Side-chain variants of a minibinder against 7,8-dihydroneopterin aldolase

The target is 7,8-dihydroneopterin aldolase from unclassified Candidatus Eisenbacteria.

Target sequence: MATVRLEGLSVFGHHGARPYEKEAGQRLEVDLELEPVDNRAEASDRLADAVDYDHLYRTVREVVEGRSYHLLEALAASTAEAILERFRVRRVKVRIAKQNLGWTTGGRAVIEVVRERPA

Starting binder sequence: NEEEDFSPEQYNEAKESALSLVRFIRKKLGGVSEDEFFELLIKRARKLTDYYSDKDKRIFISLVVKAFKALQ

The two are predicted to dock like this:
């Protein structure tokens, strides 16, 4: 069964515990890893059976832009739940990364959550 | 020099954040003059960057001033 990945999504949002993050906002990098519920797309070679990457990206943007979260864990979890709700997938991993807390400071913070449908 | 400390991506993000801040403060403040708005905006921008180096703070404040003028 194929794993679907969408990597390097760049979104702008007002998430985080620091006042700067809430008021000025920041860019976030989002990576997704999805496991489809079945191998329908592999077998049929039909676009209608595959994960629609544009719809997936719009779903992520909708969650990121819809409200402000204090914790990136909560943002990531809400993103994962939205994907499970709207797409034919049984498991989704959402990775959200941001730069370090200072503007020129190196490094970055990364949060990763996994959500699954019951088997 | 100052530009060696920033990637183009970091600078563009700071520029985007400065614009976003002006809009954010605009939504919160009503019935104030442009001079009062500017004073409060800069005061808030300085406070939000207390954690930053003096250099990064100065650059961000400069970007906020530019964003204010662009969005007038």
């Amino acid at each position: 069964m194929a794993t679907v990945r969408l990597e390097g999504l760049s979104v702008f949002g007002h998430h985080g515990a620091r006042p700067y993050e809430k008021e000025a906002g920041q860019r976030l990098e989002v990576d997704l890893e999805l496991e489809p519920v079945d191998n329908r797309a592999e077998a049929s070679d039909r676009l209608a059976d595959a994960v629609d990457y544009d719809h997936l990206y719009r779903t992520v943007r909708e969650v990121v832009e819809g409200r402000s979260y204090h914790l990136l864990e909560a943002l990531a979890a809400s993103t994962a739940e939205a994907i499970l709700e709207r797409f034919r997938v049984r498991r989704v991993k959402v990775r959200i990364a941001k730069q370090n807390l200072g503007w020129t400071t190196g490094g970055r913070a990364v949060i990763e959550v996994v959500r699954e449908r019951p088997a | 020099n100052e530009e060696e400390d920033f990637s183009p991506e970091q600078y563009n993000e700071a520029k985007e954040s400065a614009l976003s801040l002006v809009r954010f403060i605009r939504k919160k403040l009503g019935g104030v003059s442009e001079d009062e708005f500017f004073e409060l905006l800069i005061k808030r921008a300085r406070k939000l960057t207390d954690y930053y180096s003096d250099k990064d703070k100065r650059i961000f404040i400069s970007l906020v001033v530019k964003a204010f003028k662009a969005l007038q």

All structures and outcomes described here are computational predictions, evaluated at the binding interface, and none has been measured.

1. The binder mutation E13->F is predicted to weaken binding greatly. In the first helix, E13 lies against target R27 and hydrogen bonds to its backbone. Phenylalanine has no side-chain group for that bond and no charge to complement the arginine, which may be why the variant cannot be placed reliably on the target. The starting design remains the current lead.

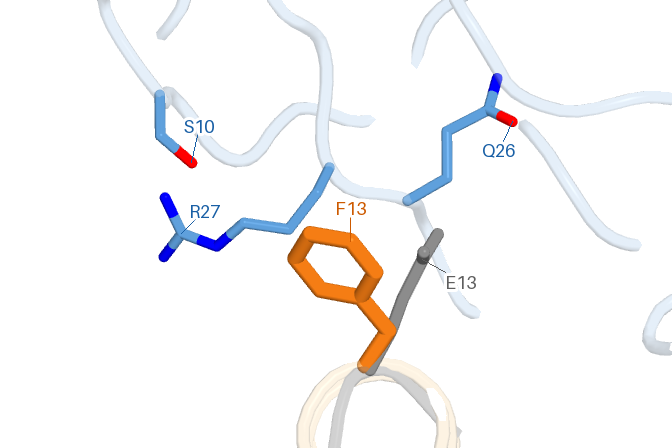
E13->F overlaid on the earlier pose near target S10, Q26 and R27, with the old side chain gray, the new one orange and target residues blue. Throughout, dashed lines are the polar contacts of just the one model drawn; the description keeps to bonds found in a majority of the models.

2. With I25->M/Y51->G, the design ranks far worse. Binder I25, in the first helix, only grazes target E23, while the loop residue Y51 rests against target R18. The variant has no dependable bound structure. Glycine removes the side chain that meets R18 and may loosen the loop, but its effect cannot be separated from that of the methionine. Neither is kept.

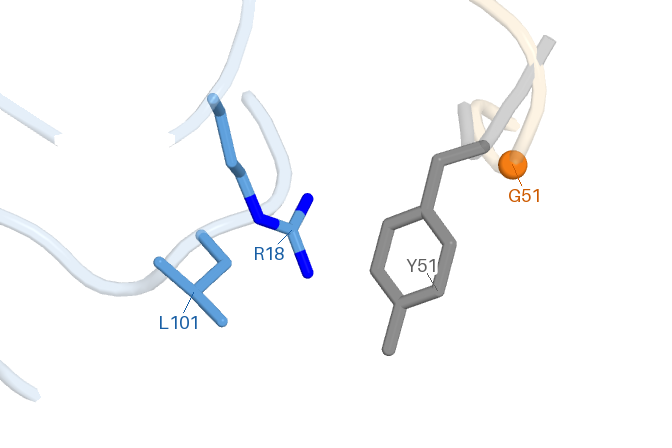
Y51->G superimposed on the earlier pose, with target R18 and L101.

3. Computed binding goes up sharply with Y52->F. The tyrosine in this binder loop contacts target Y20 and W103, and the phenylalanine contacts Y20 and G102. Since the two residues differ only by a hydroxyl, a plausible reading is that this largely nonpolar site suits a ring with no polar group to bury. The variant becomes the current lead.

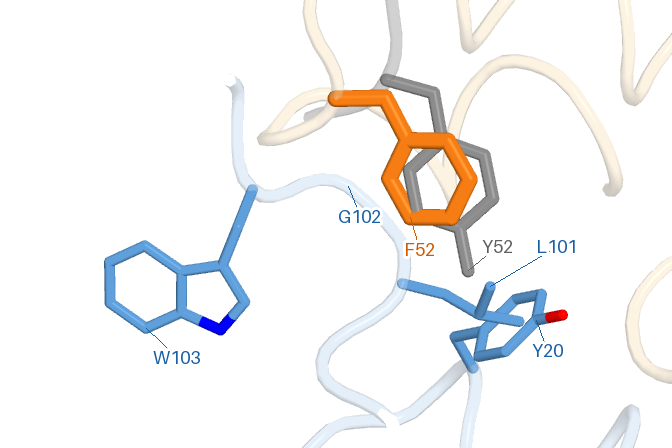
Y52->F among target Y20, L101, G102 and W103.

4. The pair E13->R/R44->K is predicted to destabilize the complex severely. In the current lead, binder E13 sits against target R27, and binder R44, in the second helix, forms a salt bridge with target E23. No clear binding mode emerges for the variant. Arginine at 13 would bring like charges together, and the shorter lysine at 44 might reach E23 less well. Either could be responsible, and both are dropped.

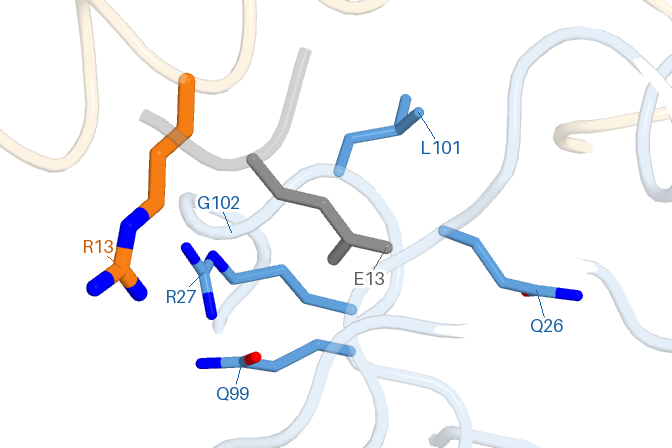
E13->R with target Q26, R27, Q99, L101 and G102.

5. Predicted binding is stronger after Q10->D, in the first helix. Binder Q10 hydrogen bonds to the backbone of target W103 in the starting design, but has no persistent partner in the current lead. The shorter aspartate settles against W103, and binder Y51 gains a contact with target Y20. The benefit may therefore come from closer fit, as no new salt bridge appears. D10 is carried forward with F52.

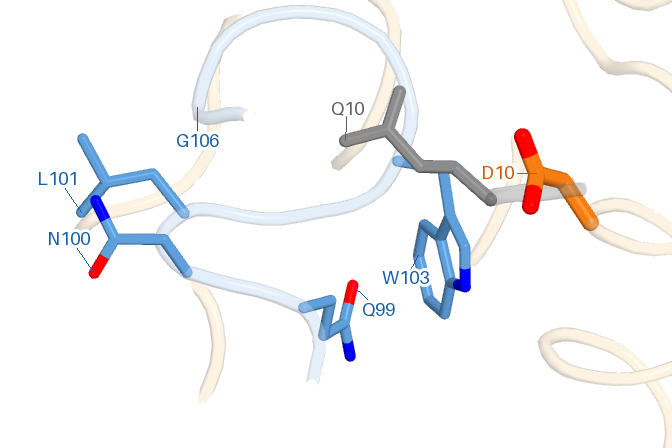
Q10->D with target Q99, N100, L101, W103 and G106.

6. The loop mutation S53->A leaves predicted binding essentially unchanged. Serine and alanine both merely brush target T104 and T105, which suggests that the serine hydroxyl contributes little at this edge of the interface. The current lead retains S53.

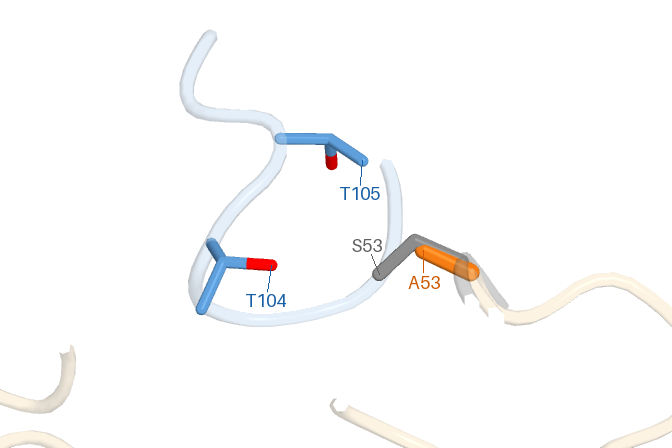
S53->A beside target T104 and T105.

7. Combining A14->S/Y51->E makes predicted binding much weaker. Binder A14, in the first helix, touches target W103, and binder Y51 now lies against target R18, Y20 and L101. Serine puts a hydroxyl beside the indole, while glutamate replaces a ring with a charge. The variant yields no trustworthy complex, and this step alone cannot show which change matters. The current lead stands.

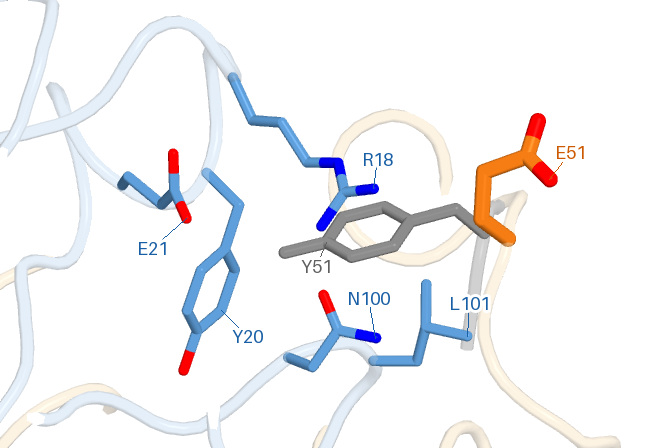
Y51->E overlaid on the earlier pose, with target R18, Y20, E21, N100 and L101.

8. Y51->P ranks far worse than the current lead. The tyrosine's contacts with target R18, Y20 and L101 disappear, and proline makes no lasting ones of its own. Elsewhere, binder F6 loses target T104, and binder D56 loses its hydrogen bonds to the backbone of target W103 and T104, although binder S17 gains a contact with target A24. This spread suggests that proline's constrained backbone distorts the loop and shifts its neighbours. It is not retained.

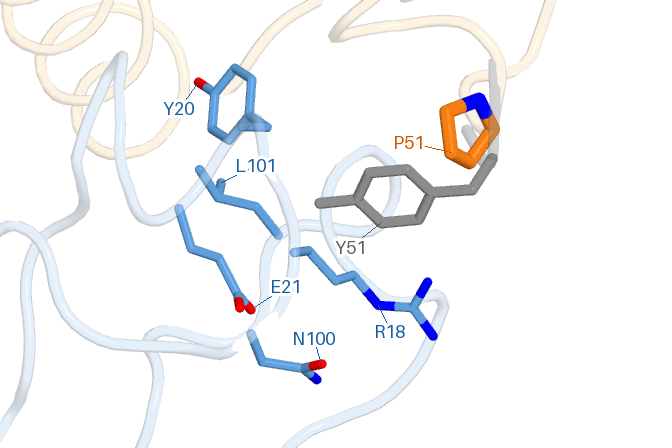
Y51->P with target R18, Y20, E21, N100 and L101.

9. Together, F6->L/E13->D are predicted to strengthen binding. In the binder's N-terminal loop, F6 contacts target W103 and T104, whereas leucine contacts only W103. Aspartate at 13 stays against target R27, preserving the negative charge on a shorter side chain, and binder D56 gains a contact with target G102. The smaller residues may let the binder sit more snugly, though neither can be credited alone. Both enter the current lead.

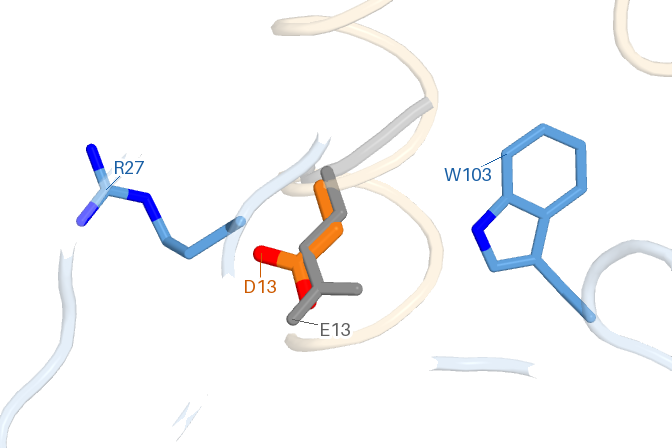
E13->D with target R27 and W103.

10. Computed binding goes down steeply with E16->D/F60->R. At binder position 16, in the first helix, aspartate keeps both the contact with target F12 and the salt bridge to target R27. In the third helix, F60 lies against target Y20 and W103, whereas arginine hydrogen bonds to target Y20 and N100. Binder D13 gains contacts with target Q26, R27 and N100, but binder D10 and A14 lose W103, and binder F52 loses target L101. The new polar bonds apparently fail to repay the lost packing, although the arginine is not tested alone. The pair is discarded.

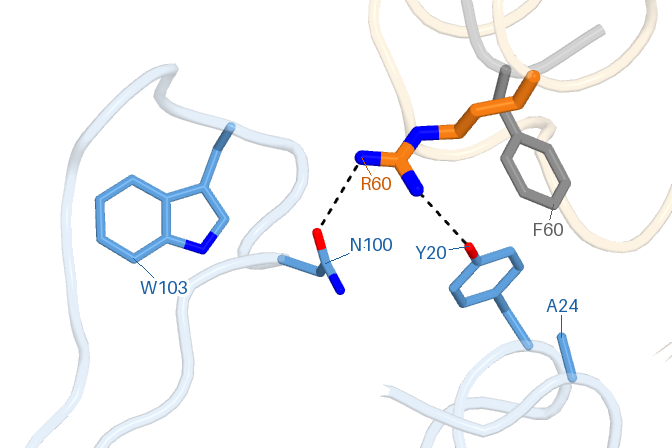
F60->R with target Y20, A24, N100 and W103.

11. D56->H, in the third helix, is predicted to destabilize the complex. Binder D56 fits against target G102, W103 and T104, hydrogen bonding to the backbone of W103 and T104 and to the T104 side chain. Histidine exchanges this network for a bond to the backbone of target L101. Binder D10 and F60 also lose W103, and binder Y51 trades L101 for G102. A compact carboxylate seems to suit this target loop better than an imidazole, and D56 stays.

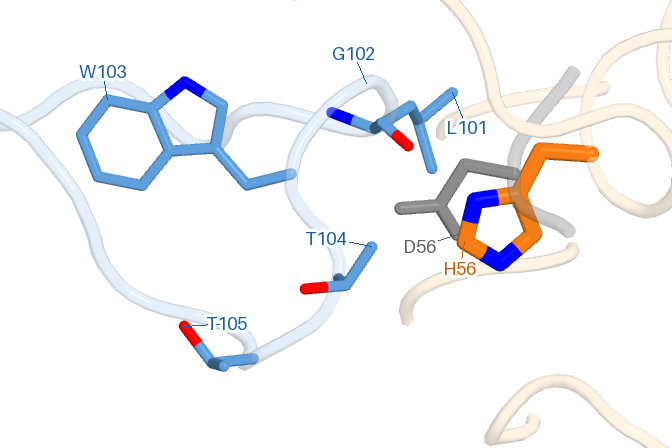
D56->H beside target L101, G102, W103, T104 and T105.

12. Predicted binding is far weaker for R44->G/D56->E. Glycine removes the binder's salt bridge to target E23 and may destabilize the second helix. Glutamate keeps the charge at 56, but its extra methylene could misalign the hydrogen bonds to target W103 and T104. With no reliable model of the complex, both explanations remain tentative, and the current lead is unchanged.

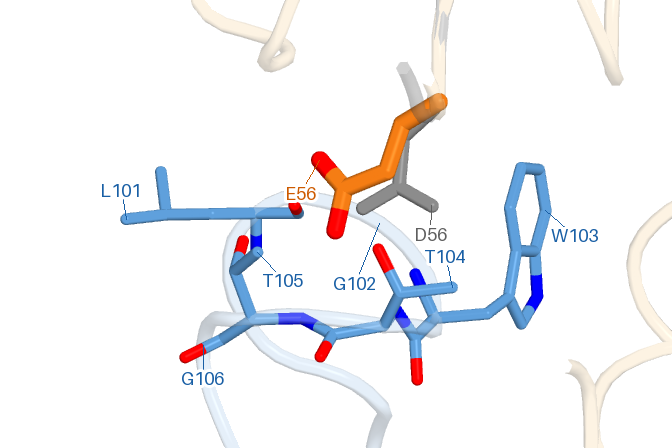
D56->E placed on the earlier pose, along target L101 through G106.

13. The variant S17->F/L48->Y ranks much worse. Binder S17, in the first helix, hydrogen bonds to the backbone of target G25, and binder L48, in the second, nestles against target P19, Y20 and E23. Both mutations add bulk where the fit already appears close, so crowding at either site could explain why no convincing bound arrangement is found. Neither is adopted.

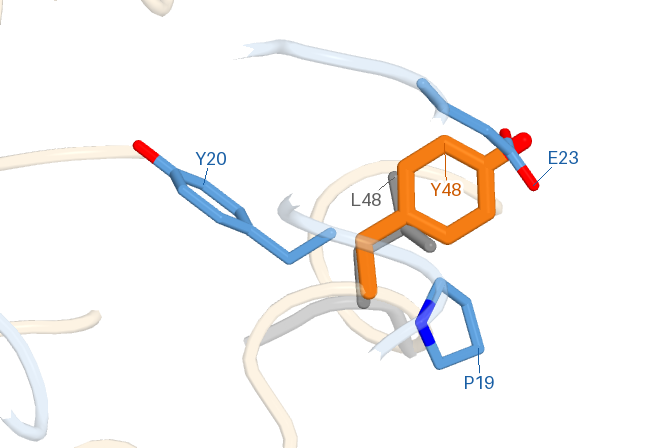
L48->Y superimposed on the earlier pose, with target P19, Y20 and E23.

14. On its own, Y51->E ranks about level with the current lead. The tyrosine's packing against target R18, Y20 and L101 gives way to a salt bridge with R18, which appears to compensate. This points to A14->S as the likelier cause of the loss in step 7, although the binder has since changed at positions 6 and 13. Y51 is kept.

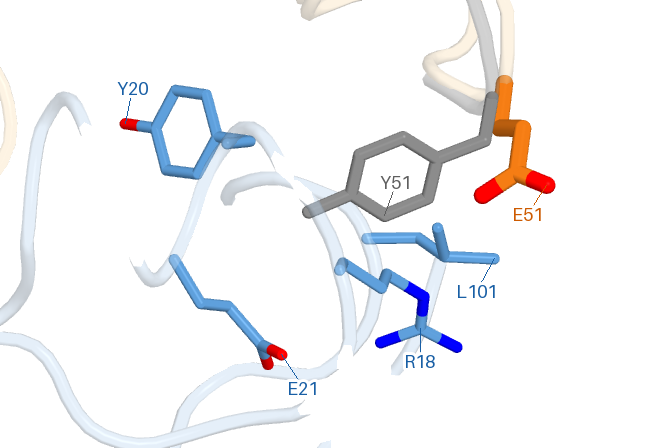
Y51->E with target R18, Y20, E21 and L101.

15. T49->W/I59->T is predicted to weaken binding substantially. Binder T49, in the second helix, contacts target Y20, while I59, in the third, only skims target T104. Tryptophan may be too large for the space beside Y20, and threonine at 59 could impair the binder's own hydrophobic packing. The variant's placement is too uncertain to distinguish these possibilities, and both mutations are set aside.

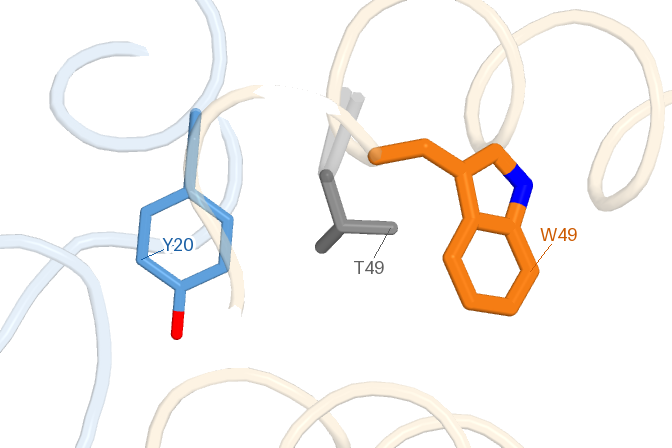
T49->W overlaid on the earlier pose beside target Y20.

16. With S17->F alone, computed binding goes down sharply. The serine's hydrogen bond to the backbone of target G25 cannot be made by a phenyl ring, which probably also lacks room so near the target's main chain. Again no well-defined complex results. This mutation is enough to produce a loss like that in step 13, leaving the effect of L48->Y unknown. The current lead keeps S17.

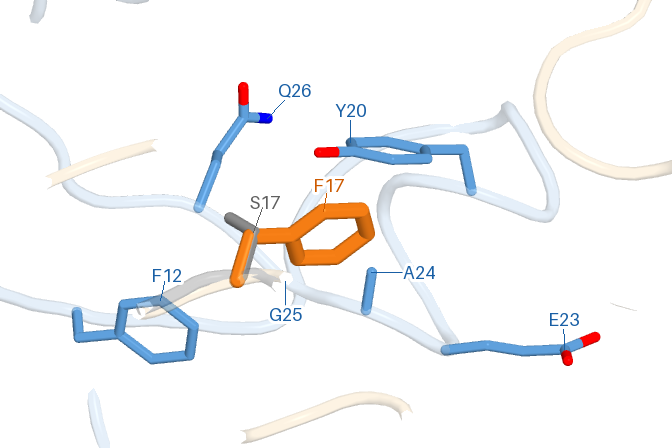
S17->F placed on the earlier pose, with target F12, Y20, E23, A24, G25 and Q26.

The best-ranked design of the series is the one from step 9, carrying F6->L/Q10->D/E13->D/Y52->F. It ranks far better than the starting design, and its interface is predicted with confidence.

Final binder sequence: NEEEDLSPEDYNDAKESALSLVRFIRKKLGGVSEDEFFELLIKRARKLTDYFSDKDKRIFISLVVKAFKALQ

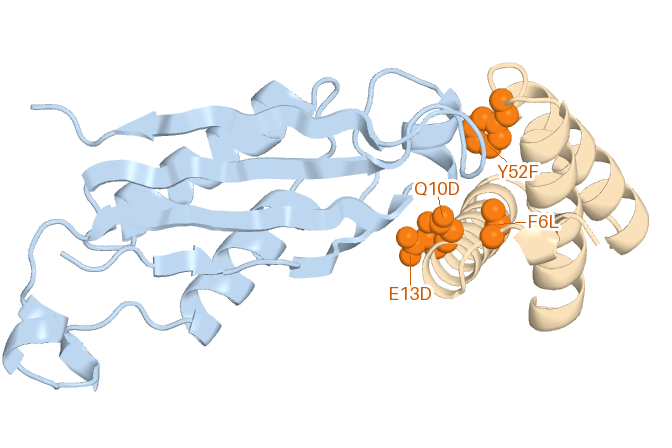
The whole final complex, with the target pale blue, the binder pale orange and the side chains that differ from the start as orange spheres.

The predictions favor a binder that surrounds target Y20 and W103 with mostly nonpolar side chains. Binder F52 and F60 touch both rings in the final model, L48 and T49 meet Y20, and L6, D10 and A14 meet W103. The clearest single preferences are phenylalanine over tyrosine at 52 and aspartate over glutamine at 10. The case for leucine at 6, alanine at 14, threonine at 49 and phenylalanine at 60 rests on paired mutations and is less certain.

Around this centre, the models favor small polar residues against the target's backbone: binder D56 at target W103 and T104, and binder S17 at target G25. They also pair opposite charges, with binder D13 and E16 beside target R27 and binder R44 bridging to target E23. Binder S20, L21 and F24 complete the surface over target F12, E23 and A24, but are not varied. There is some latitude in the binder loop, where 51 accepts tyrosine or glutamate and 53 accepts serine or alanine.

The changes to avoid, on these predictions, are phenylalanine at binder positions 13 or 17, proline at 51 and histidine at 56. Paired mutations also counsel caution over arginine at 13 or 60, serine at 14, glycine at 44 or 51, and tryptophan at 49.